# Reshaping a nanobody's interface with the phosphocarrier protein HPr

The target, HPr from Chlamydiales: MKKFSFAVTVTSPQGLHTRPATFIVKLLKGFSSTVTFTFNGETVNAKSVMNILLLAADQNSKIEVTVEGSDADLLKESLIKVFEQGFMERCNGG

The starting nanobody: QVQLQESGGGLVQAGGSLRLSCAASGNTISGDAMGWYRQAPGKEREFVAAIDFLGVTRYADSVKGRFTISRDNAKNTVYLQMNSLKPEDTAVYYCASYGKNYWGQGTQVTVSS

The predicted pose of the binder on its target:
Amino acid sequence: MKKFSFAVTVTSPQGLHTRPATFIVKLLKGFSSTVTFTFNGETVNAKSVMNILLLAADQNSKIEVTVEGSDADLLKESLIKVFEQGFMERCNGG
Amino acid sequence: QVQLQESGGGLVQAGGSLRLSCAASGNTISGDAMGWYRQAPGKEREFVAAIDFLGVTRYADSVKGRFTISRDNAKNTVYLQMNSLKPEDTAVYYCASYGKNYWGQGTQVTVSS
Repeated sequence: MKKFSFAVTVTSPQGLHTRPATFIVKLLKGFSSTVTFTFNGETVNAKSVMNILLLAADQNSKIEVTVEGSDADLLKESLIKVFEQGFMERCNGG
Repeated sequence: QVQLQESGGGLVQAGGSLRLSCAASGNTISGDAMGWYRQAPGKEREFVAAIDFLGVTRYADSVKGRFTISRDNAKNTVYLQMNSLKPEDTAVYYCASYGKNYWGQGTQVTVSS
């Protein structure tokens, strides 16, 4: 099992509001790894929409992501892609 | 609950190809990251390939360039295309859903020299 951290940046003008938060949770629930987001000293389980919303991360916020599990490397690549390309369901489903 | 059923295994000559299928029933796997693992006799189960719902893939170094994982969400199925097969690829191949933590029963692949 691998455990590591990386950073992502919120590019959405309205921050991590309900729509991107729901998309992120949908993505993350497809993985077995544990995933936390840390912002402004707060660390939350990222597989909950409410937890992501509680971070109150605005545009340009830098979030530290910690992942641990057998699929952590795939999760990292997928999450980075989502943050870089926005939070809309325009990505090709598998 | 989801049930995973692998198929497409068999006996093949070295250098040949096989395509494995993993059909899911009872629930959709379209939102899940999915993986293939294999286990040879007397060895631990090892990672082969994985794909998420965005189509992002990863491969074990030993199969990279030879194997391709893909999915067809309309058929609720994941595939493993195995090319340039070697005797070392002989194993039982298992399909897994990471998000639902389910495993198939496996399909035997035997590669003869």

The site centered on two helical stretches of the target, one bearing Phe23, Lys26, Leu27 and Gly30, the other Leu74, Glu77, Ser78, Lys81 and Val82, with the loop residues Phe31 and Asp71 alongside. The nanobody's CDR2 loop lay against the helices, while Ala33 in CDR1 and Gly99 in CDR3 formed backbone hydrogen bonds with the target's Gly30.

All structures and effects on binding were computed, and none was tested experimentally. Residues are numbered sequentially along each chain, not by an antibody scheme. A script chose the nanobody substitutions, and each trial was built on and compared with the best design so far, called the reference.

## The loops facing the target's Gly30 and Leu27

Trial 1 changed aspartate 32 to tyrosine and glycine 99 to asparagine. Asp32 had grazed the target's Gly30, and Gly99 had bonded to its backbone. The variant ranked far lower, with no reliable binding pose. Either larger side chain may have crowded this close approach.

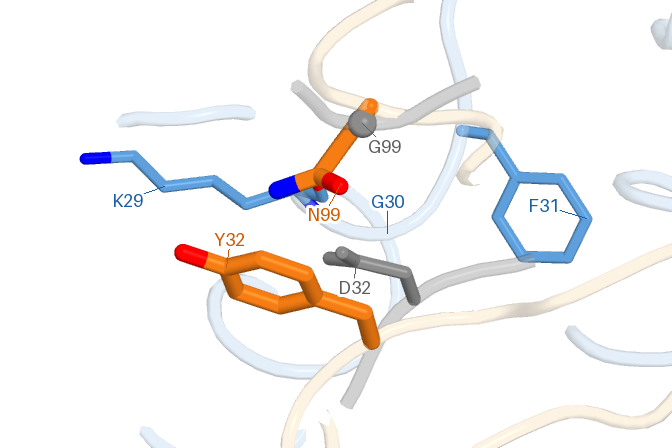
Aspartate 32 to tyrosine and glycine 99 to asparagine near target Gly30, with old side chains gray, new ones orange and target residues blue. The close-ups each come from a single predicted structure, whose polar contacts are dashed; the text goes by what most predictions agree on, which may be fewer bonds.

Trial 2 changed phenylalanine 53 to arginine, valine 56 to tyrosine and threonine 57 to valine. Phe53 had rested on the target's Phe23 and Leu27, and Val56 on its Leu74 and Glu77, which Thr57 only brushed. This design ranked lower, and its placement was uncertain. A charge on a hydrophobic patch was one plausible cost.

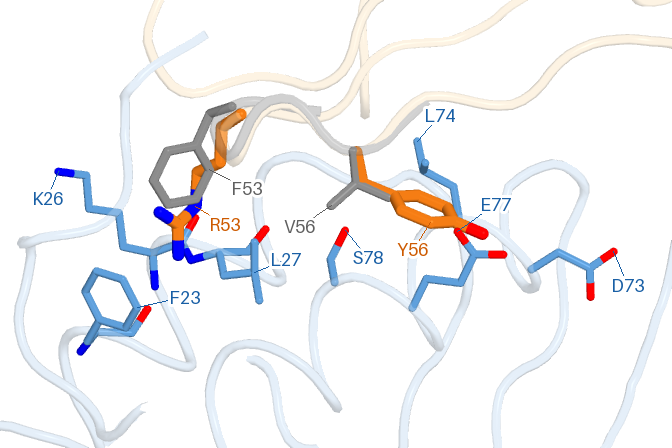
Phenylalanine 53 to arginine and valine 56 to tyrosine, overlaid on the reference pose near target Phe23, Leu27 and Leu74.

Trial 3 combined leucine 54 to phenylalanine, threonine 57 to serine and tyrosine 98 to isoleucine. On the target, Leu54 had contacted Leu27, Thr57 had skimmed Leu74 and Glu77, and Tyr98 had lain against Phe31 and Asp71. The ranking fell steeply and no dependable pose emerged. Both adding a ring at 54 and removing one at 98 could have spoiled the fit.

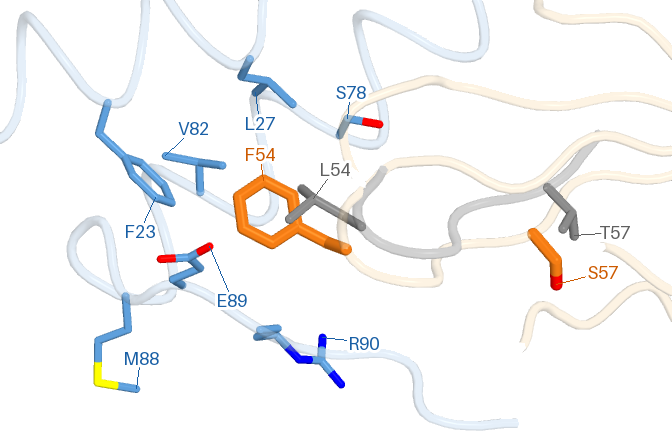
Leucine 54 to phenylalanine and threonine 57 to serine, with target Phe23, Leu27 and Val82.

Trial 4 changed only leucine 54, the neighbor of the target's Leu27, to isoleucine. The variant ranked about level with the reference and was not kept. Ile54 retained Leu27 and also reached the target's Ser78, so an equally sized hydrophobic side chain seemed interchangeable here.

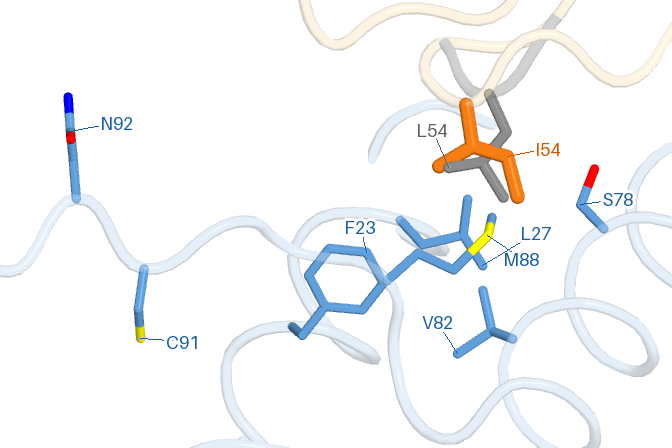
Leucine 54 to isoleucine beside target Leu27 and Ser78.

Trial 5 paired aspartate 52 to asparagine with leucine 54 to valine. Asp52 had sat against the target's Phe31 and Leu74 and hydrogen-bonded to its Ser78, while Leu54 touched its Leu27. The pair ranked lower, without a trustworthy pose. Altered hydrogen bonding or valine's shorter reach might have been responsible.

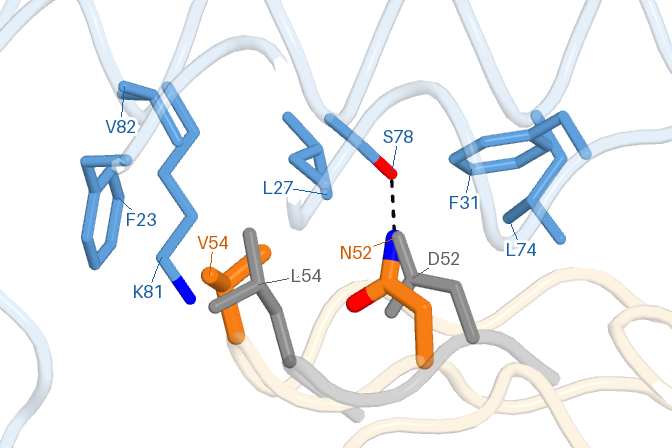
Aspartate 52 to asparagine and leucine 54 to valine, with target Leu27, Phe31 and Ser78.

Trial 6 tested aspartate 52 to asparagine alone, at the same contact with the target's Phe31, Leu74 and Ser78. It ranked far lower and could not be placed reliably. Asparagine is close to aspartate in size but replaces an accepting oxygen with a donating amide group, which may have suited the local hydrogen bonding poorly.

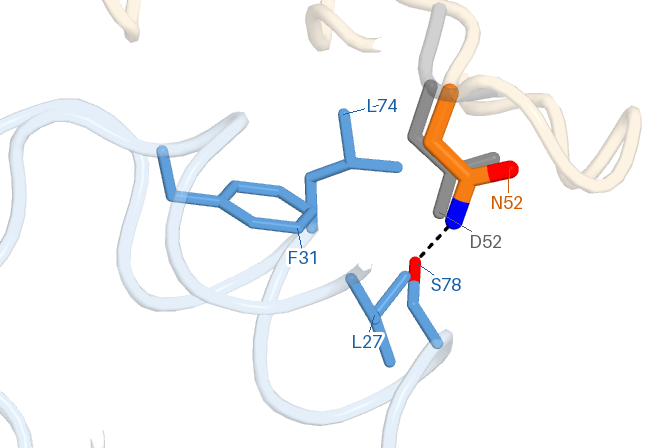
Aspartate 52 to asparagine among target Phe31, Leu74 and Ser78.

Trial 7 changed glycine 31 to glutamate, glycine 55 to serine and glycine 99 to serine. Gly31 had lightly touched the target's Gly30, Gly99 had bonded to it, and Gly55 had no lasting contact. A lower ranking followed, with the pose unresolved. Glycine permits backbone angles that other residues resist, so the loops may have been strained.

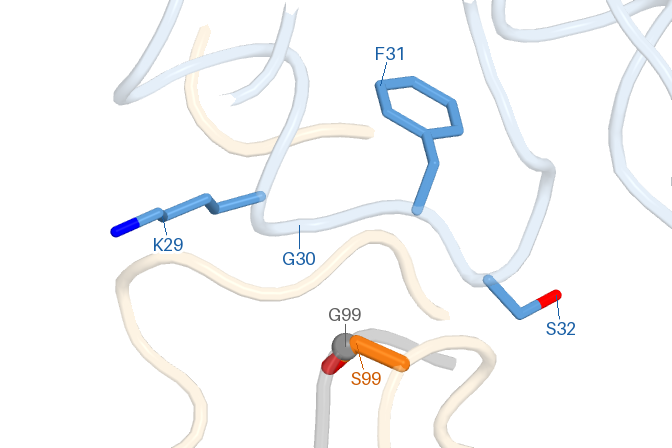
Glycine 99 to serine near target Gly30 and Phe31.

## CDR2 along the target helices, and its CDR3 neighbors

Trial 8 changed arginine 58 to serine. Arg58 had pressed against the target's Asp73 and Leu74 and formed salt bridges with its Asp73 and Glu77, while lying near its positively charged Lys2. The variant ranked higher and became the reference. Ser58 merely brushed Leu74. Exposed salt bridges often contribute little, and these perhaps failed to offset the nearby like charge and the cost of ordering a long side chain.

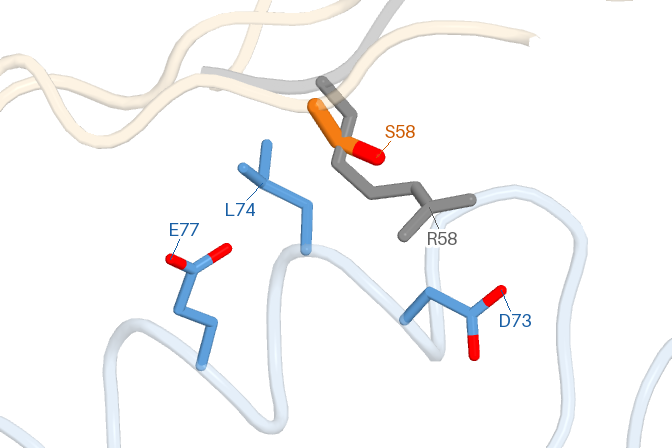
Arginine 58 to serine opposite target Asp73, Leu74 and Glu77.

Trial 9 changed leucine 54 to isoleucine and tyrosine 98 to phenylalanine, residues then touching the target's Leu27 and Asp71, respectively. Together they ranked lower. Phe98 stayed on Asp71, while Ile54 met the target's Ser78 and Lys81 instead of Leu27. Losing that hydrophobic contact may have mattered.

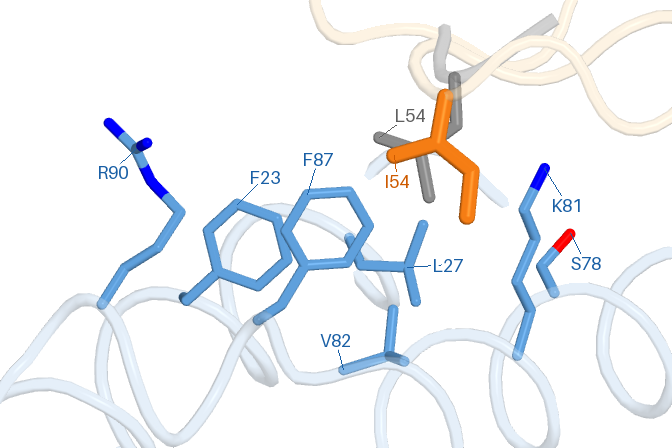
Leucine 54 to isoleucine, with target Leu27, Ser78 and Lys81.

Trial 10 joined phenylalanine 53 to isoleucine with tyrosine 98 to phenylalanine. Phe53 had covered the target's Phe23, Lys26 and Leu27, and Tyr98 its Asp71. The design ranked far lower and lacked a convincing pose. Isoleucine may have been a poor replacement for the broad ring at 53, though its effect was not isolated.

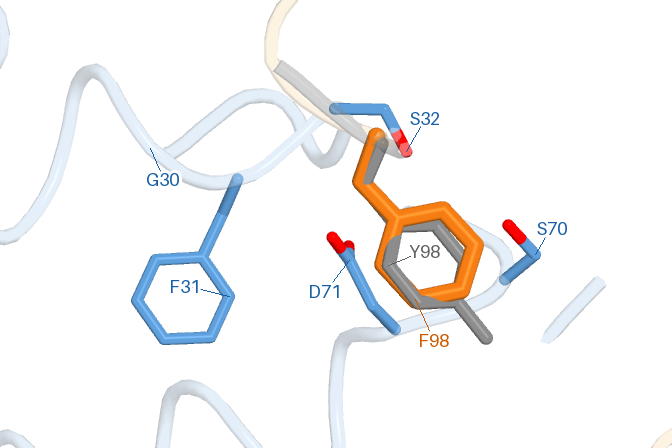
Tyrosine 98 to phenylalanine near target Phe31 and Asp71.

Trial 11 changed aspartate 52 to serine and leucine 54 to isoleucine. Asp52 had engaged the target's Phe31, Leu74 and Ser78, and Leu54 its Leu27. This pair ranked far higher, and both substitutions were carried forward. Ser52 preserved the packing and the hydrogen bond to Ser78, while Ile54 touched both Leu27 and Ser78. A small hydroxyl plausibly supplied the bond without burying a charge among hydrophobic residues, although serine was never tested alone.

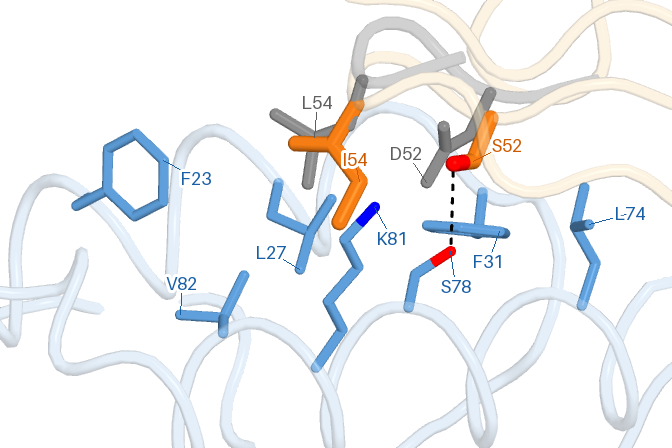
Aspartate 52 to serine and leucine 54 to isoleucine, with target Leu27, Phe31, Leu74 and Ser78.

Trial 12 changed glycine 99, a backbone partner of the target's Gly30, to glutamine. It ranked lower. Gln99 lay against the target's Gly30 and Phe31, but the backbone hydrogen bond was gone, suggesting that side-chain contact could not replace glycine's close approach.

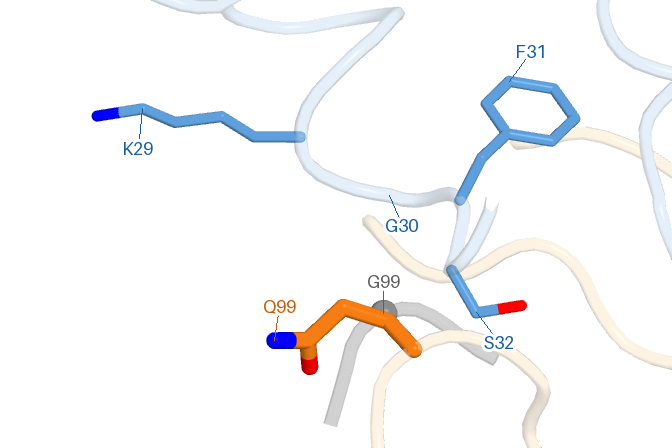
Glycine 99 to glutamine beside target Gly30 and Phe31.

Trial 13 changed isoleucine 54 to asparagine and serine 58 to leucine. Ile54 had nestled against the target's Leu27 and Ser78, and Ser58 had grazed its Leu74. The ranking dropped sharply, leaving no credible pose. A polar amide facing Leu27 was a likely liability, and bulk at 58 may have added to it.

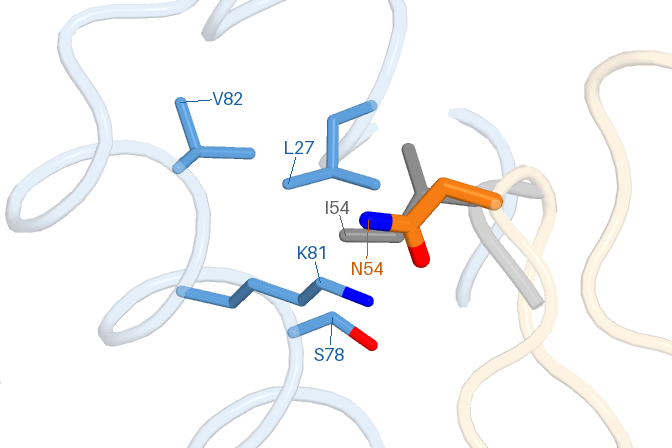
Isoleucine 54 to asparagine, overlaid on the reference pose near target Leu27 and Ser78.

Trial 14 changed alanine 50, in faint contact with the target's Leu74, to proline. The result ranked far lower, even though Pro50 packed more fully against Leu74. That contact did not explain the decline, but proline may have distorted the strand leading into CDR2.

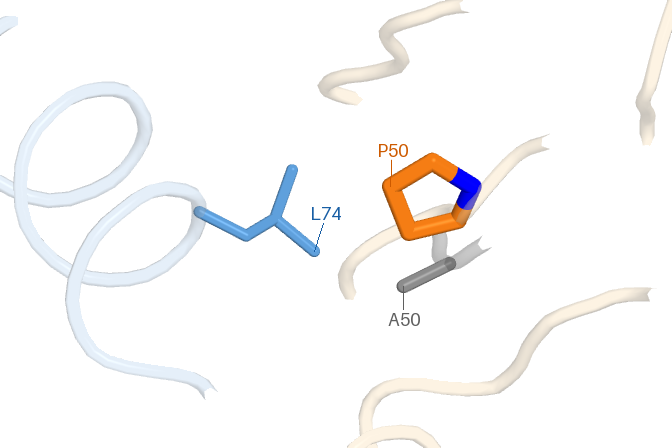
Alanine 50 to proline next to target Leu74.

Trial 15 changed alanine 50 to tyrosine and serine 58 to glycine, both at the fringe of the target's Leu74. The variant ranked far lower, with no well-defined pose. Tyrosine may have overfilled the space, or glycine loosened the strand.

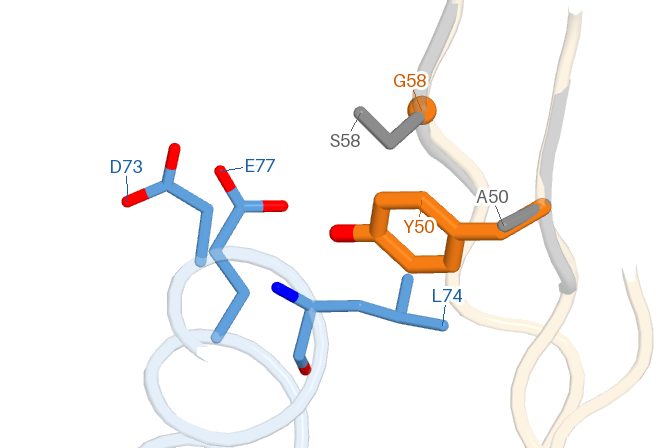
Alanine 50 to tyrosine and serine 58 to glycine, overlaid on the reference pose near target Asp73, Leu74 and Glu77.

## CDR1 and the contacts around the target's Phe31 and Asp71

Trial 16 changed glycine 31 to alanine and tyrosine 98 to tryptophan. Gly31 had skimmed the target's Lys26 and Gly30, and Tyr98 had leaned on its Asp71. This combination ranked far lower and gave no reliable placement. Either position may have lacked room for added bulk.

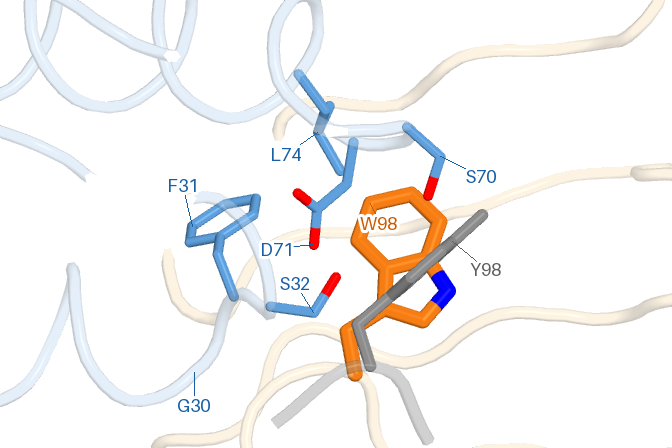
Tyrosine 98 to tryptophan near target Phe31 and Asp71.

Trial 17 changed isoleucine 29 to phenylalanine, aspartate 32 to glutamate and tyrosine 98 to phenylalanine. Ile29 had made no steady contact, Asp32 had brushed the target's Gly30, and Tyr98 had rested on its Asp71. The design ranked far higher and became the reference. Phe29 still lacked a steady contact, Glu32 lightly touched the target's Lys29 and Gly30, and Phe98 remained on Asp71. These small differences did not explain the gain, though better loop support or attraction to Lys29 was possible.

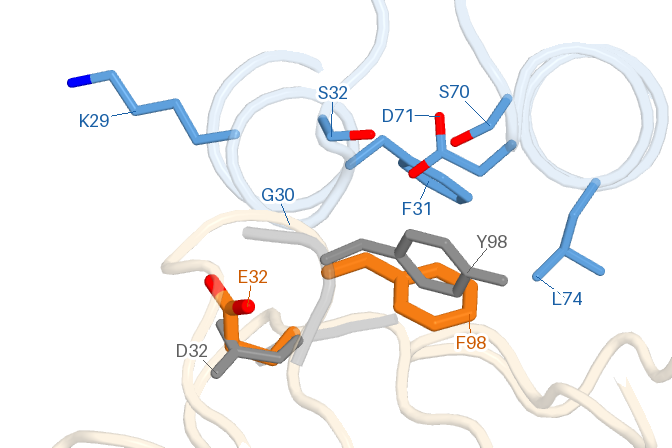
Aspartate 32 to glutamate and tyrosine 98 to phenylalanine, with target Lys29, Gly30 and Asp71.

Trial 18 changed serine 30 to isoleucine and serine 52 to tyrosine. Ser30 had just reached the target's Lys26, while Ser52 sat against its Phe31 and Leu74 and bonded to its Ser78. The pair ranked far lower, its pose uncertain. Tyrosine was probably too large for the space at 52.

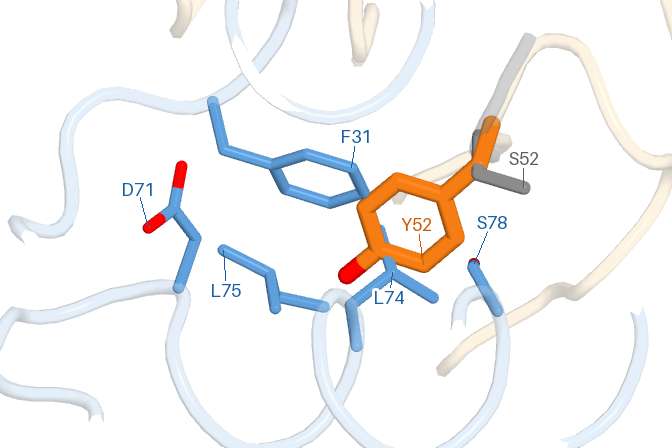
Serine 52 to tyrosine, overlaid on the reference pose near target Phe31, Leu74 and Ser78.

Trial 19 returned glutamate 32 to aspartate and phenylalanine 98 to tyrosine. Glu32 had grazed the target's Lys29 and Gly30, and Phe98 had contacted its Asp71. The reversal ranked lower, although the restored residues touched the same partners. The contacts offered no explanation, but Phe29 alone evidently did not account for the whole gain in trial 17.

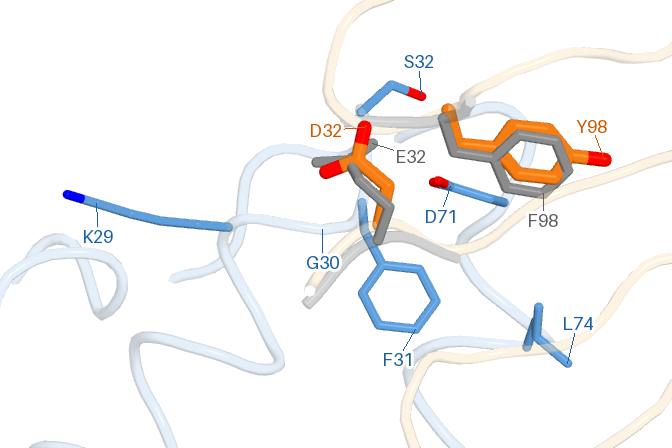
Glutamate 32 to aspartate and phenylalanine 98 to tyrosine, with target Lys29, Gly30 and Asp71.

## The whole interface

The best design came from trial 17: QVQLQESGGGLVQAGGSLRLSCAASGNTFSGEAMGWYRQAPGKEREFVAAISFIGVTSYADSVKGRFTISRDNAKNTVYLQMNSLKPEDTAVYYCASFGKNYWGQGTQVTVSS

It carried Phe29, Glu32, Ser52, Ile54, Ser58 and Phe98, and ranked far higher than the starting nanobody, with a confidently predicted interface.

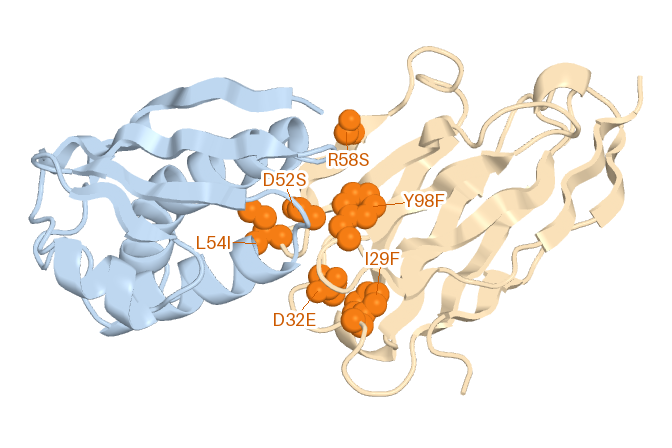
The final complex, with the target pale blue, the nanobody pale orange and side chains differing from the start as orange spheres.

The predictions favored a hydrophobic CDR2 surface on the target's helices. In the final model, the nanobody's aromatic Phe53 met the target's Phe23 and Lys26, its branched Ile54 spanned Phe23, Leu27, Ser78, Lys81 and Val82, and its Val56 met Leu74, Ser78 and Lys81. A small hydroxyl at nanobody position 52 suited the hydrogen bond to the target's Ser78, and serine was preferred to arginine at 58.

Beside the helices, the models favored keeping the backbone bonds from the nanobody's Ala33 and Gly99 to the target's Gly30. Phe98, against the target's Asp71, was favored together with Glu32 in the Phe29 background, although it ranked lower in other combinations.

The clearest things to avoid in the nanobody were asparagine at 52, proline at 50 and a side chain such as glutamine at 99. Large rings at 50, 52 or 54, a polar residue at 54 and loss of the ring at 53 were also disfavored, but only in trials with several substitutions.